# Antibody mutations at the interface with a Rieske domain-containing protein

The target was a bacterial Rieske domain-containing protein.

Target sequence: MARCEVCGNEYDKAFTVEMAGERHVFDSFECAIHAVAPRCAHCGCRVIGHGVEKDGVIFCCAHCAAQEGVEQLKDRV

Starting antibody Fv, with the heavy chain (HC) and light chain (LC) each numbered sequentially: VH: QVQLVQSGAEVKKPGASVKVSCKASGYTFTDYDIHWVRQAPGQGLEWMGYIQPKKGKAKYNEKFKGKATMTSDTSASTAYMELSSLRSDDTAVYYCARNKVNGFLFPYWGQGTTVTVSS VL: DIVMTQSPSTLSASVGDRVTITCKASQSIGIELAWYQQKPGKAPKLLISDASALQSGVPSRFSGSGSGTEFTLTISSLQPDDFATYFCQQTDLLPLTFGQGTKLEIK

Backbone model:
Amino acid sequence: MARCEVCGNEYDKAFTVEMAGERHVFDSFECAIHAVAPRCAHCGCRVIGHGVEKDGVIFCCAHCAAQEGVEQLKDRV
Amino acid sequence: QVQLVQSGAEVKKPGASVKVSCKASGYTFTDYDIHWVRQAPGQGLEWMGYIQPKKGKAKYNEKFKGKATMTSDTSASTAYMELSSLRSDDTAVYYCARNKVNGFLFPYWGQGTTVTVSS
Amino acid sequence: DIVMTQSPSTLSASVGDRVTITCKASQSIGIELAWYQQKPGKAPKLLISDASALQSGVPSRFSGSGSGTEFTLTISSLQPDDFATYFCQQTDLLPLTFGQGTKLEIK
Repeated sequence: MARCEVCGNEYDKAFTVEMAGERHVFDSFECAIHAVAPRCAHCGCRVIGHGVEKDGVIFCCAHCAAQEGVEQLKDRV
Repeated sequence: QVQLVQSGAEVKKPGASVKVSCKASGYTFTDYDIHWVRQAPGQGLEWMGYIQPKKGKAKYNEKFKGKATMTSDTSASTAYMELSSLRSDDTAVYYCARNKVNGFLFPYWGQGTTVTVSS
Repeated sequence: DIVMTQSPSTLSASVGDRVTITCKASQSIGIELAWYQQKPGKAPKLLISDASALQSGVPSRFSGSGSGTEFTLTISSLQPDDFATYFCQQTDLLPLTFGQGTKLEIK
């Protein structure tokens, strides 16, 4: 049994995500996405799909990238 | 053990500038962002922006664009915030804070740096 | 910008009391809400993330609840160490914003 970092539920099928040298425990992919999915560098919203990216900086869309002065975007996934 | 240690208190005159440092230890500096939060005397907390050390990119609260400049030195595991054209209403405690991965939660804070602007 | 409004601004209570602090967001933030405790001269301490997730080392008398626009922090039986200022913070969108704070004082 392990406790989900987001909802606090103890669950025998909880799973661990290791990111940036730290371990995170979740009871569902919804909780995992909520906690650790990338965020748009402009508006801060969670990016569940691939988003758009330049130089390791992730944006939810081309509009948000343009607001930060970024053009000519690539999908790195 | 994650630790953020800030530079000491500063007393400045209006029109001067100040550069506050935040030295990080206990984690891979480039894996996380450093955020800056200010607290004016007797007031609440106000988010100023962050620096992403991995890319050297900063994001500012619009309120502080042109006032604050956020940078980092990866070789020193240190983030910096420079405040320019200081005014008396810039008097505050300035905190650095490290986020959780891909998040805006702040489990780690520096001890704070008091900047006092007076004539 | 998402405006976070706390109530009350000041709360007087006695050791052993149950207290509740409310935080309202100007738009839905789901469960993207954190609670911090701050004592004079100290940095804020993260107590609760994701509206209800208690941080490691935080006593179980602290609890959080809510979603959408209304959130509460509850301390079930006040201890002397709990007299401090409490802030909520939305973690949903930039710019990040905090509530104005609730000062919890001894009665």

All structures and effects below came from a structure prediction model, so real binding may differ.

## CDR-H2 and target residues 55 to 57

With HC K55H, the first step, predicted binding improved. The lysine had simply rested against target D55, G56 and V57. Histidine still packed against G56 and V57, and it hydrogen-bonded to the target backbone at D55 and G56. A compact polar ring probably suited this exposed backbone better than a long, flexible chain. This variant became the running best.

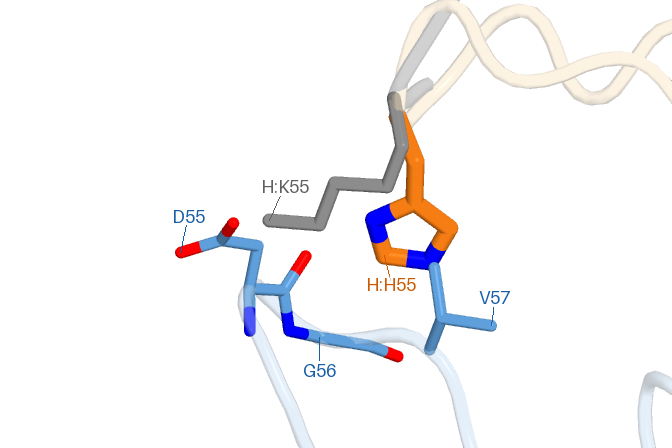
HC K55H beside target D55, G56 and V57, with the old side chain in gray, the new one in orange and target residues in blue. These views use one predicted model apiece and draw its polar contacts as dashes; the discussion ignores those that don't recur across predictions.

## The CDR3 loops and target residues 36 to 46

For the HC N102Y/F104Y variant, the interface was predicted to bind worse. In the running best, HC N102 hydrogen-bonded to the backbone of target V36 and fitted against V36, A37 and P38, while HC F104 lay on target R39 and G44. The model could not place the mutant reliably, so crowding by the larger side chains was only a guess. Neither mutation was kept.

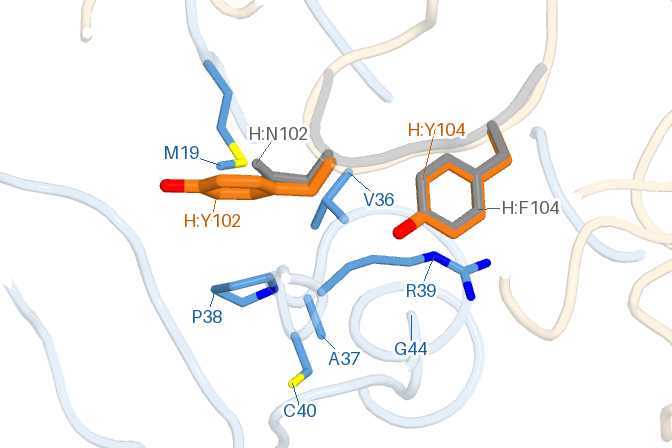
HC N102Y/F104Y near target V36, A37, P38, R39 and G44.

Per the model, HC N102I/LC L94Y probably lowered affinity a great deal, and it was dropped. LC L94 had touched target C43 and G44, with a main-chain hydrogen bond to C43. Isoleucine at HC 102 could not supply asparagine's side-chain hydrogen bond to target V36. That was a plausible cause, but there was no trustworthy bound structure to check it against.

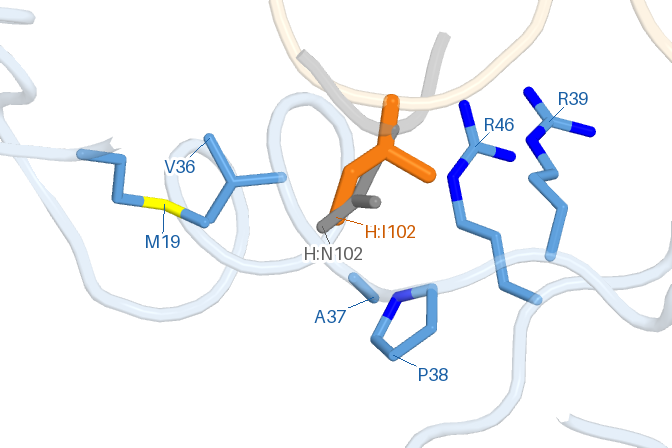
HC N102I near target V36, A37, P38 and R46.

## CDR-H2 and the light-chain loops

With HC K57W/LC E32Y, modelled binding strengthened. HC K57 had only grazed target V57, whereas tryptophan covered target A41, V57, F59 and E68, a largely nonpolar patch well suited to a ring. LC Y32 gave up glutamate's salt bridge to target R39, but packed against and hydrogen-bonded to target H34 and R46. Elsewhere, HC K59 gained a hydrogen bond to target H42, and the HC N102 backbone lost its bond to target R46. Either mutation could have driven the gain, and both entered the running best.

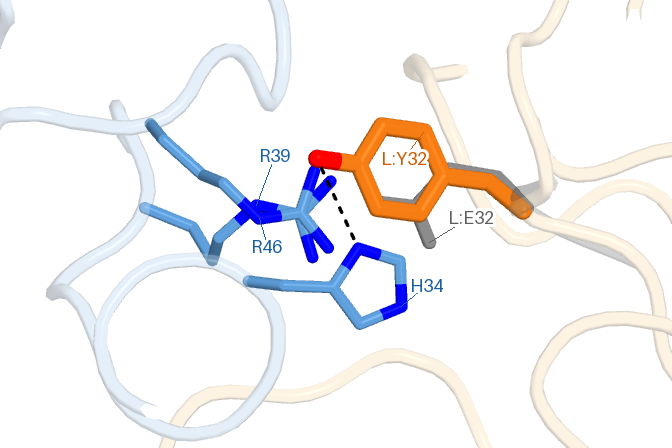
LC E32Y with target H34, R39 and R46.

For the LC A53M/L94Y variant, computed binding was about the same. Methionine reached target E5 and G8, where alanine had made little contact. Tyrosine added target A41 to leucine's contacts and preserved the main-chain bond to C43, although HC K59 lost a hydrogen bond to target H42. The pair was not kept. Its tolerance of LC L94Y did suggest that HC N102I had been the greater problem earlier.

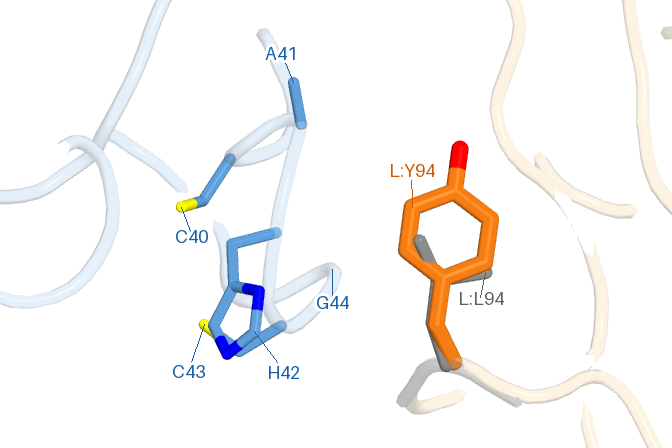
LC L94Y along the target loop from C40 to G44.

According to the model, HC H55D probably cut affinity sharply. Aspartate hardly reached target D55, G56 and V57, and histidine's hydrogen bonds to that backbone disappeared. A carboxylate cannot donate to backbone carbonyls, and it may also have been repelled by target D55. Histidine stayed, as the best of the three residues seen here.

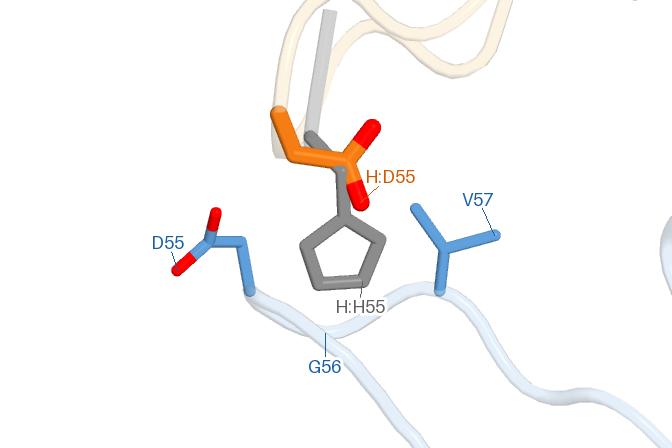
HC H55D beside target D55, G56 and V57.

## CDR-H3 around target P38

With HC N102I/F104W, predicted binding fell steeply. As with the earlier HC N102 mutations, no dependable complex emerged. Losing the hydrogen bond to target V36 while pushing a larger ring against target R39 and G44 could have disrupted the loop's fit, but the two effects could not be separated. The running best stood.

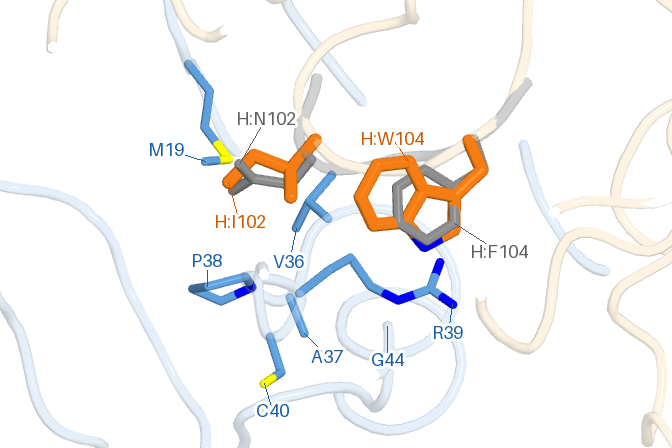
HC N102I/F104W near target V36, P38, R39 and G44.

## Contacts with target V6, H34 and the H42 loop

For the LC D50E/L93V variant, the interface was expected to bind about as well as before. LC E50 stayed against target V6 but lost aspartate's hydrogen bond to H34, and LC V93 fell short of target C45. At target R46, a salt bridge from LC D92 appeared as the hydrogen bond from LC Y32 vanished. The lost contacts were perhaps minor or offset, and the pair was not carried forward.

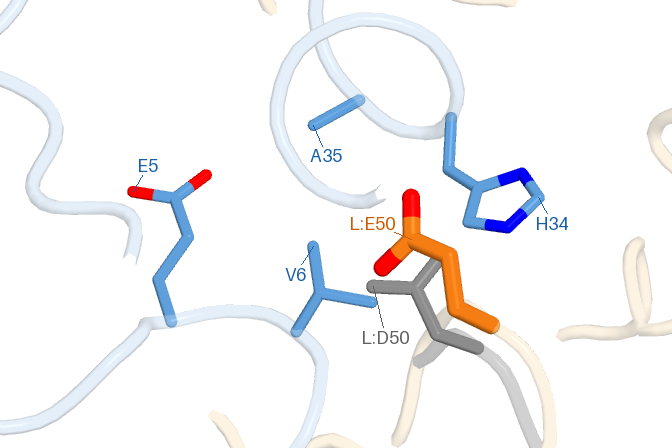
LC D50E with target E5, V6, H34 and A35.

Per the model, HC K59Q/LC L94K likely reduced affinity. HC K59 had hydrogen-bonded to target H42 and formed a salt bridge with E68, while glutamine managed only a hydrogen bond to E68. LC K94 bonded to the backbone of target A41 but gave up leucine's hold on C43 and G44. Both mutations disturbed the same target loop, so either might have been responsible, and both were discarded.

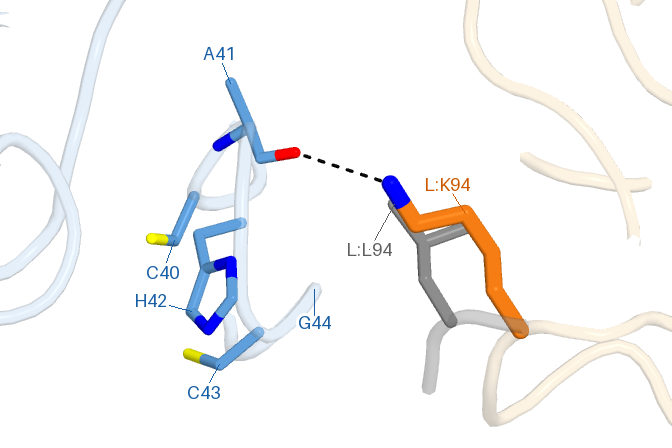
LC L94K beside target A41, H42, C43 and G44.

## CDR-H2 at target F59, and CDR-L2 at target V6

With HC W57K, modelled binding became much weaker. Restoring the starting lysine left contact with target V57 but none with A41, F59 or E68, and HC K59 lost a hydrogen bond to target H42. This step isolated HC 57, supporting the idea that covering the nonpolar patch had contributed to the earlier gain. Tryptophan remained in the running best.

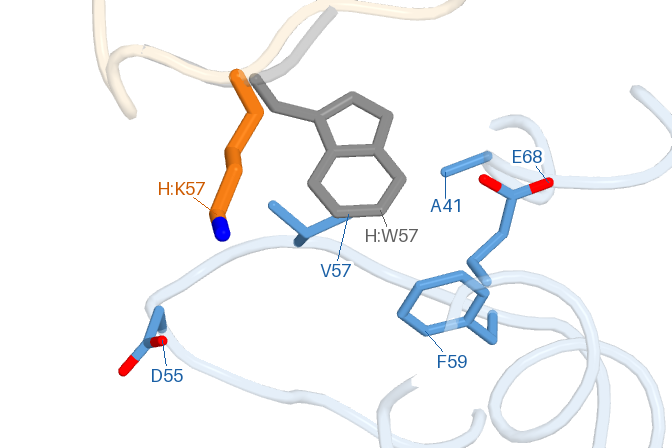
HC W57K with target A41, V57, F59 and E68.

For the LC D50N variant, predicted binding hardly moved. Asparagine kept the contact with target V6 but not the hydrogen bond to H34, and LC Y32 lost its bond to target R46. Apparently neither those bonds nor the negative charge at LC 50 was essential. The running best kept aspartate.

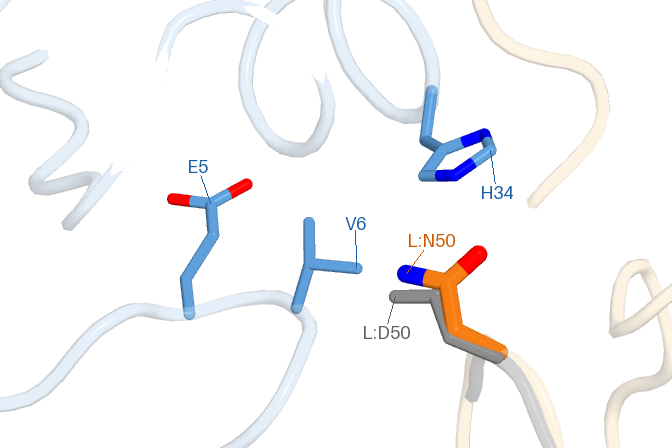
LC D50N with target E5, V6 and H34.

## The heavy chain around target M19 and E22

By the model's estimate, HC V101T/LC L93F probably lowered affinity. HC V101 had nestled among target M19, A20, H24 and V36. Threonine retained the packing on M19 and traded the rest for hydrogen bonds to target E22 and H24. LC F93 touched target C45, as leucine had. The new bonds may not have repaid the cost of burying a hydroxyl, though the phenylalanine could also have mattered. Neither was retained.

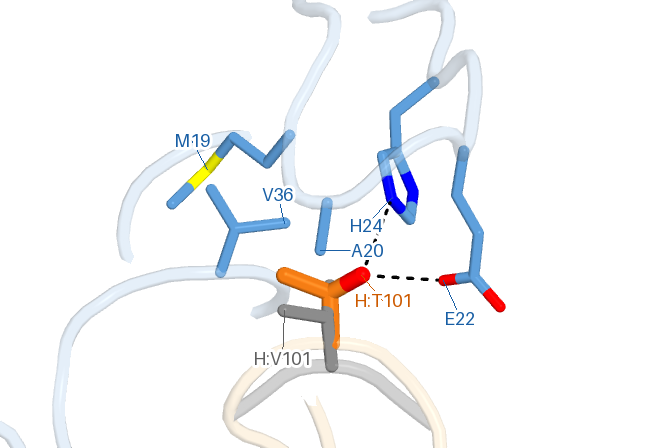
HC V101T among target M19, A20, E22, H24 and V36.

With HC Y32R, computed binding weakened. Arginine kept the hydrogen bond to the backbone of target A20 and formed a salt bridge with E22, but lost tyrosine's packing on A20. Light-chain hydrogen bonds to target H34 and R46 also dropped out. Because HC R98 already paired with target E22, another positive charge may have added little. Tyrosine stayed.

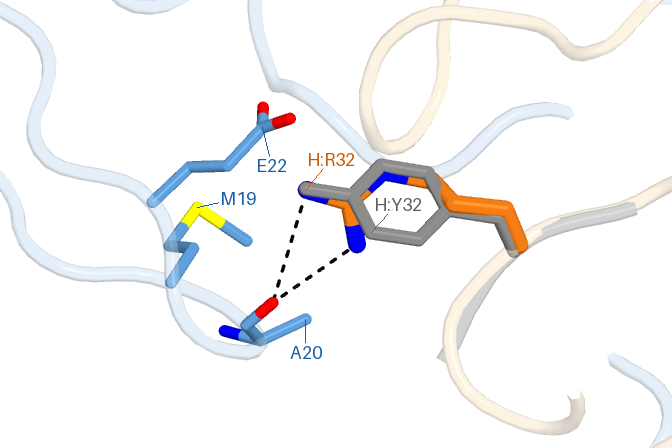
HC Y32R beside target M19, A20 and E22.

For the HC N102M/LC D50V variant, the interface was predicted to bind less well, so it was set aside. Methionine preserved the packing on target V36, A37 and P38 and added M19, but could not donate the hydrogen bond to the V36 backbone. LC V50 kept only the contact with target V6. Since other LC 50 mutations had been tolerated, HC N102M was the likelier cause, although valine was never tested alone.

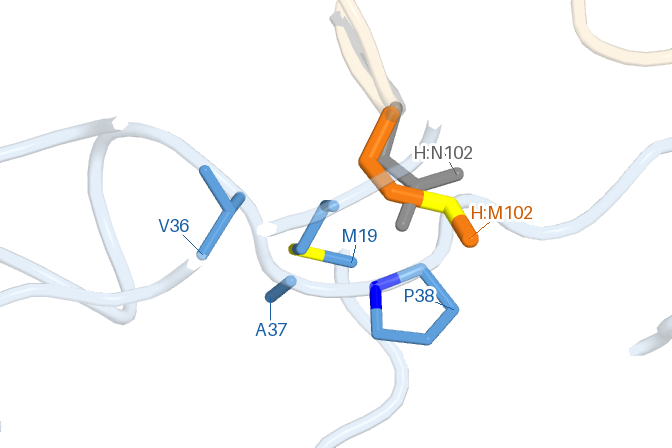
HC N102M with target M19, V36, A37 and P38.

## CDR-H2 near target E68, with CDR-L1 and CDR-H3

Per the model, HC W57F/LC I31R probably raised affinity. Phenylalanine covered the same target residues as tryptophan, while LC R31 only brushed target V6 and H34, giving up isoleucine's packing on H34. New hydrogen bonds to the target backbone ran from HC Y50 to A41 and from LC Y32 to H34, and LC D92 formed a salt bridge with target R46. The smaller ring may have let the Fv settle differently, but neither mutation could be credited alone. The pair joined the running best.

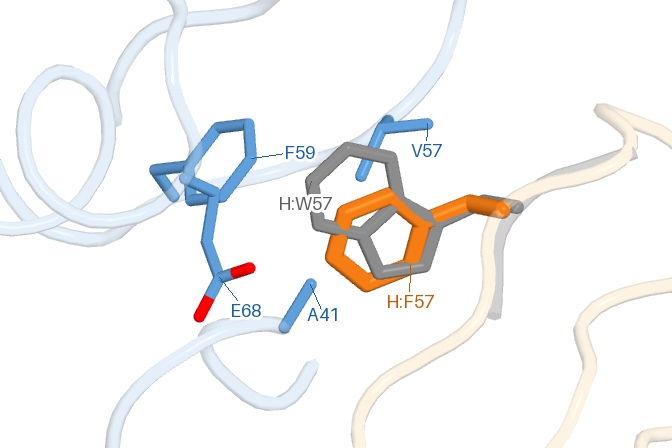
HC W57F against target A41, V57, F59 and E68.

With HC A58I/V101T, expected binding declined. HC 58 scarcely met target E68 as either alanine or isoleucine. Threonine at HC 101 again hydrogen-bonded to target E22 and lost packing on H24, while HC K59 stopped packing against target H42. A second decline involving HC V101T suggested a preference for a nonpolar side chain without proving it. The pair was rejected.

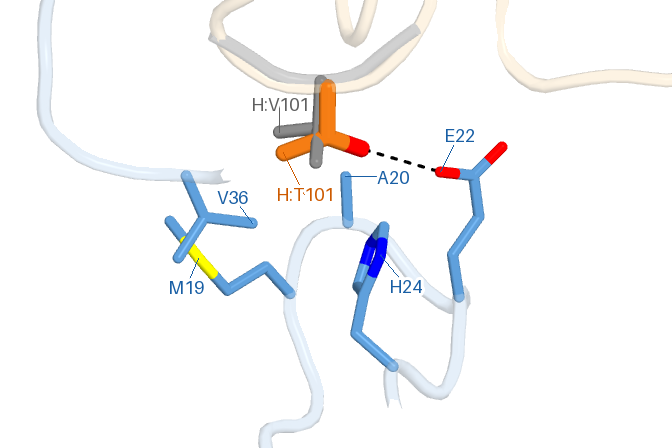
HC V101T near target M19, E22 and H24.

## The whole interface

The best design overall carried HC K55H/K57F and LC I31R/E32Y relative to the start. It was predicted to bind far better than the starting Fv, with moderate confidence in the modelled interface.

Final sequence: VH: QVQLVQSGAEVKKPGASVKVSCKASGYTFTDYDIHWVRQAPGQGLEWMGYIQPKHGFAKYNEKFKGKATMTSDTSASTAYMELSSLRSDDTAVYYCARNKVNGFLFPYWGQGTTVTVSS VL: DIVMTQSPSTLSASVGDRVTITCKASQSIGRYLAWYQQKPGKAPKLLISDASALQSGVPSRFSGSGSGTEFTLTISSLQPDDFATYFCQQTDLLPLTFGQGTKLEIK

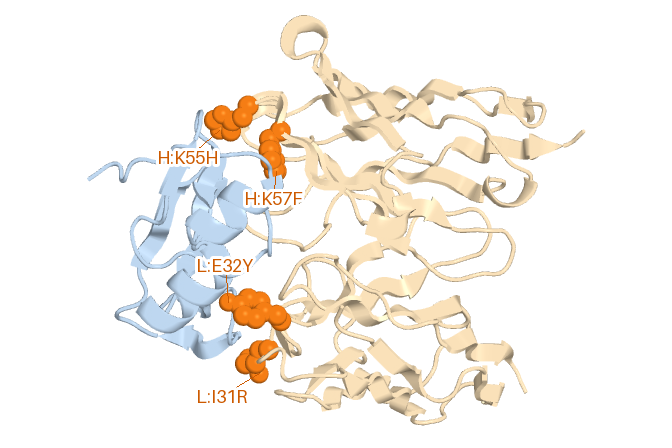
The final complex, with the target in pale blue, the binder in pale orange and side chains that differ from the start as orange spheres.

In CDR-H2, the predictions favored histidine at HC 55 to bond with the backbone of target D55 and G56, and an aromatic ring at HC 57 over target A41, V57 and F59. Single mutations supported both choices, as well as tyrosine over arginine at HC 32, beside target A20 and E22.

Paired mutations pointed less firmly to lysine at HC 59 for target H42 and E68, a small nonpolar residue at HC 101, asparagine at HC 102 for the target V36 backbone, and phenylalanine at HC 104. The best design also placed LC Y32 against target H34 and R46, while LC 50, 53, 93 and 94 each tolerated some change.

The predictions argued most strongly against aspartate at HC 55, lysine at HC 57 and combinations containing HC N102I. More broadly, they favored covering the target's nonpolar patch while preserving the heavy chain's hydrogen bonds to its exposed backbone.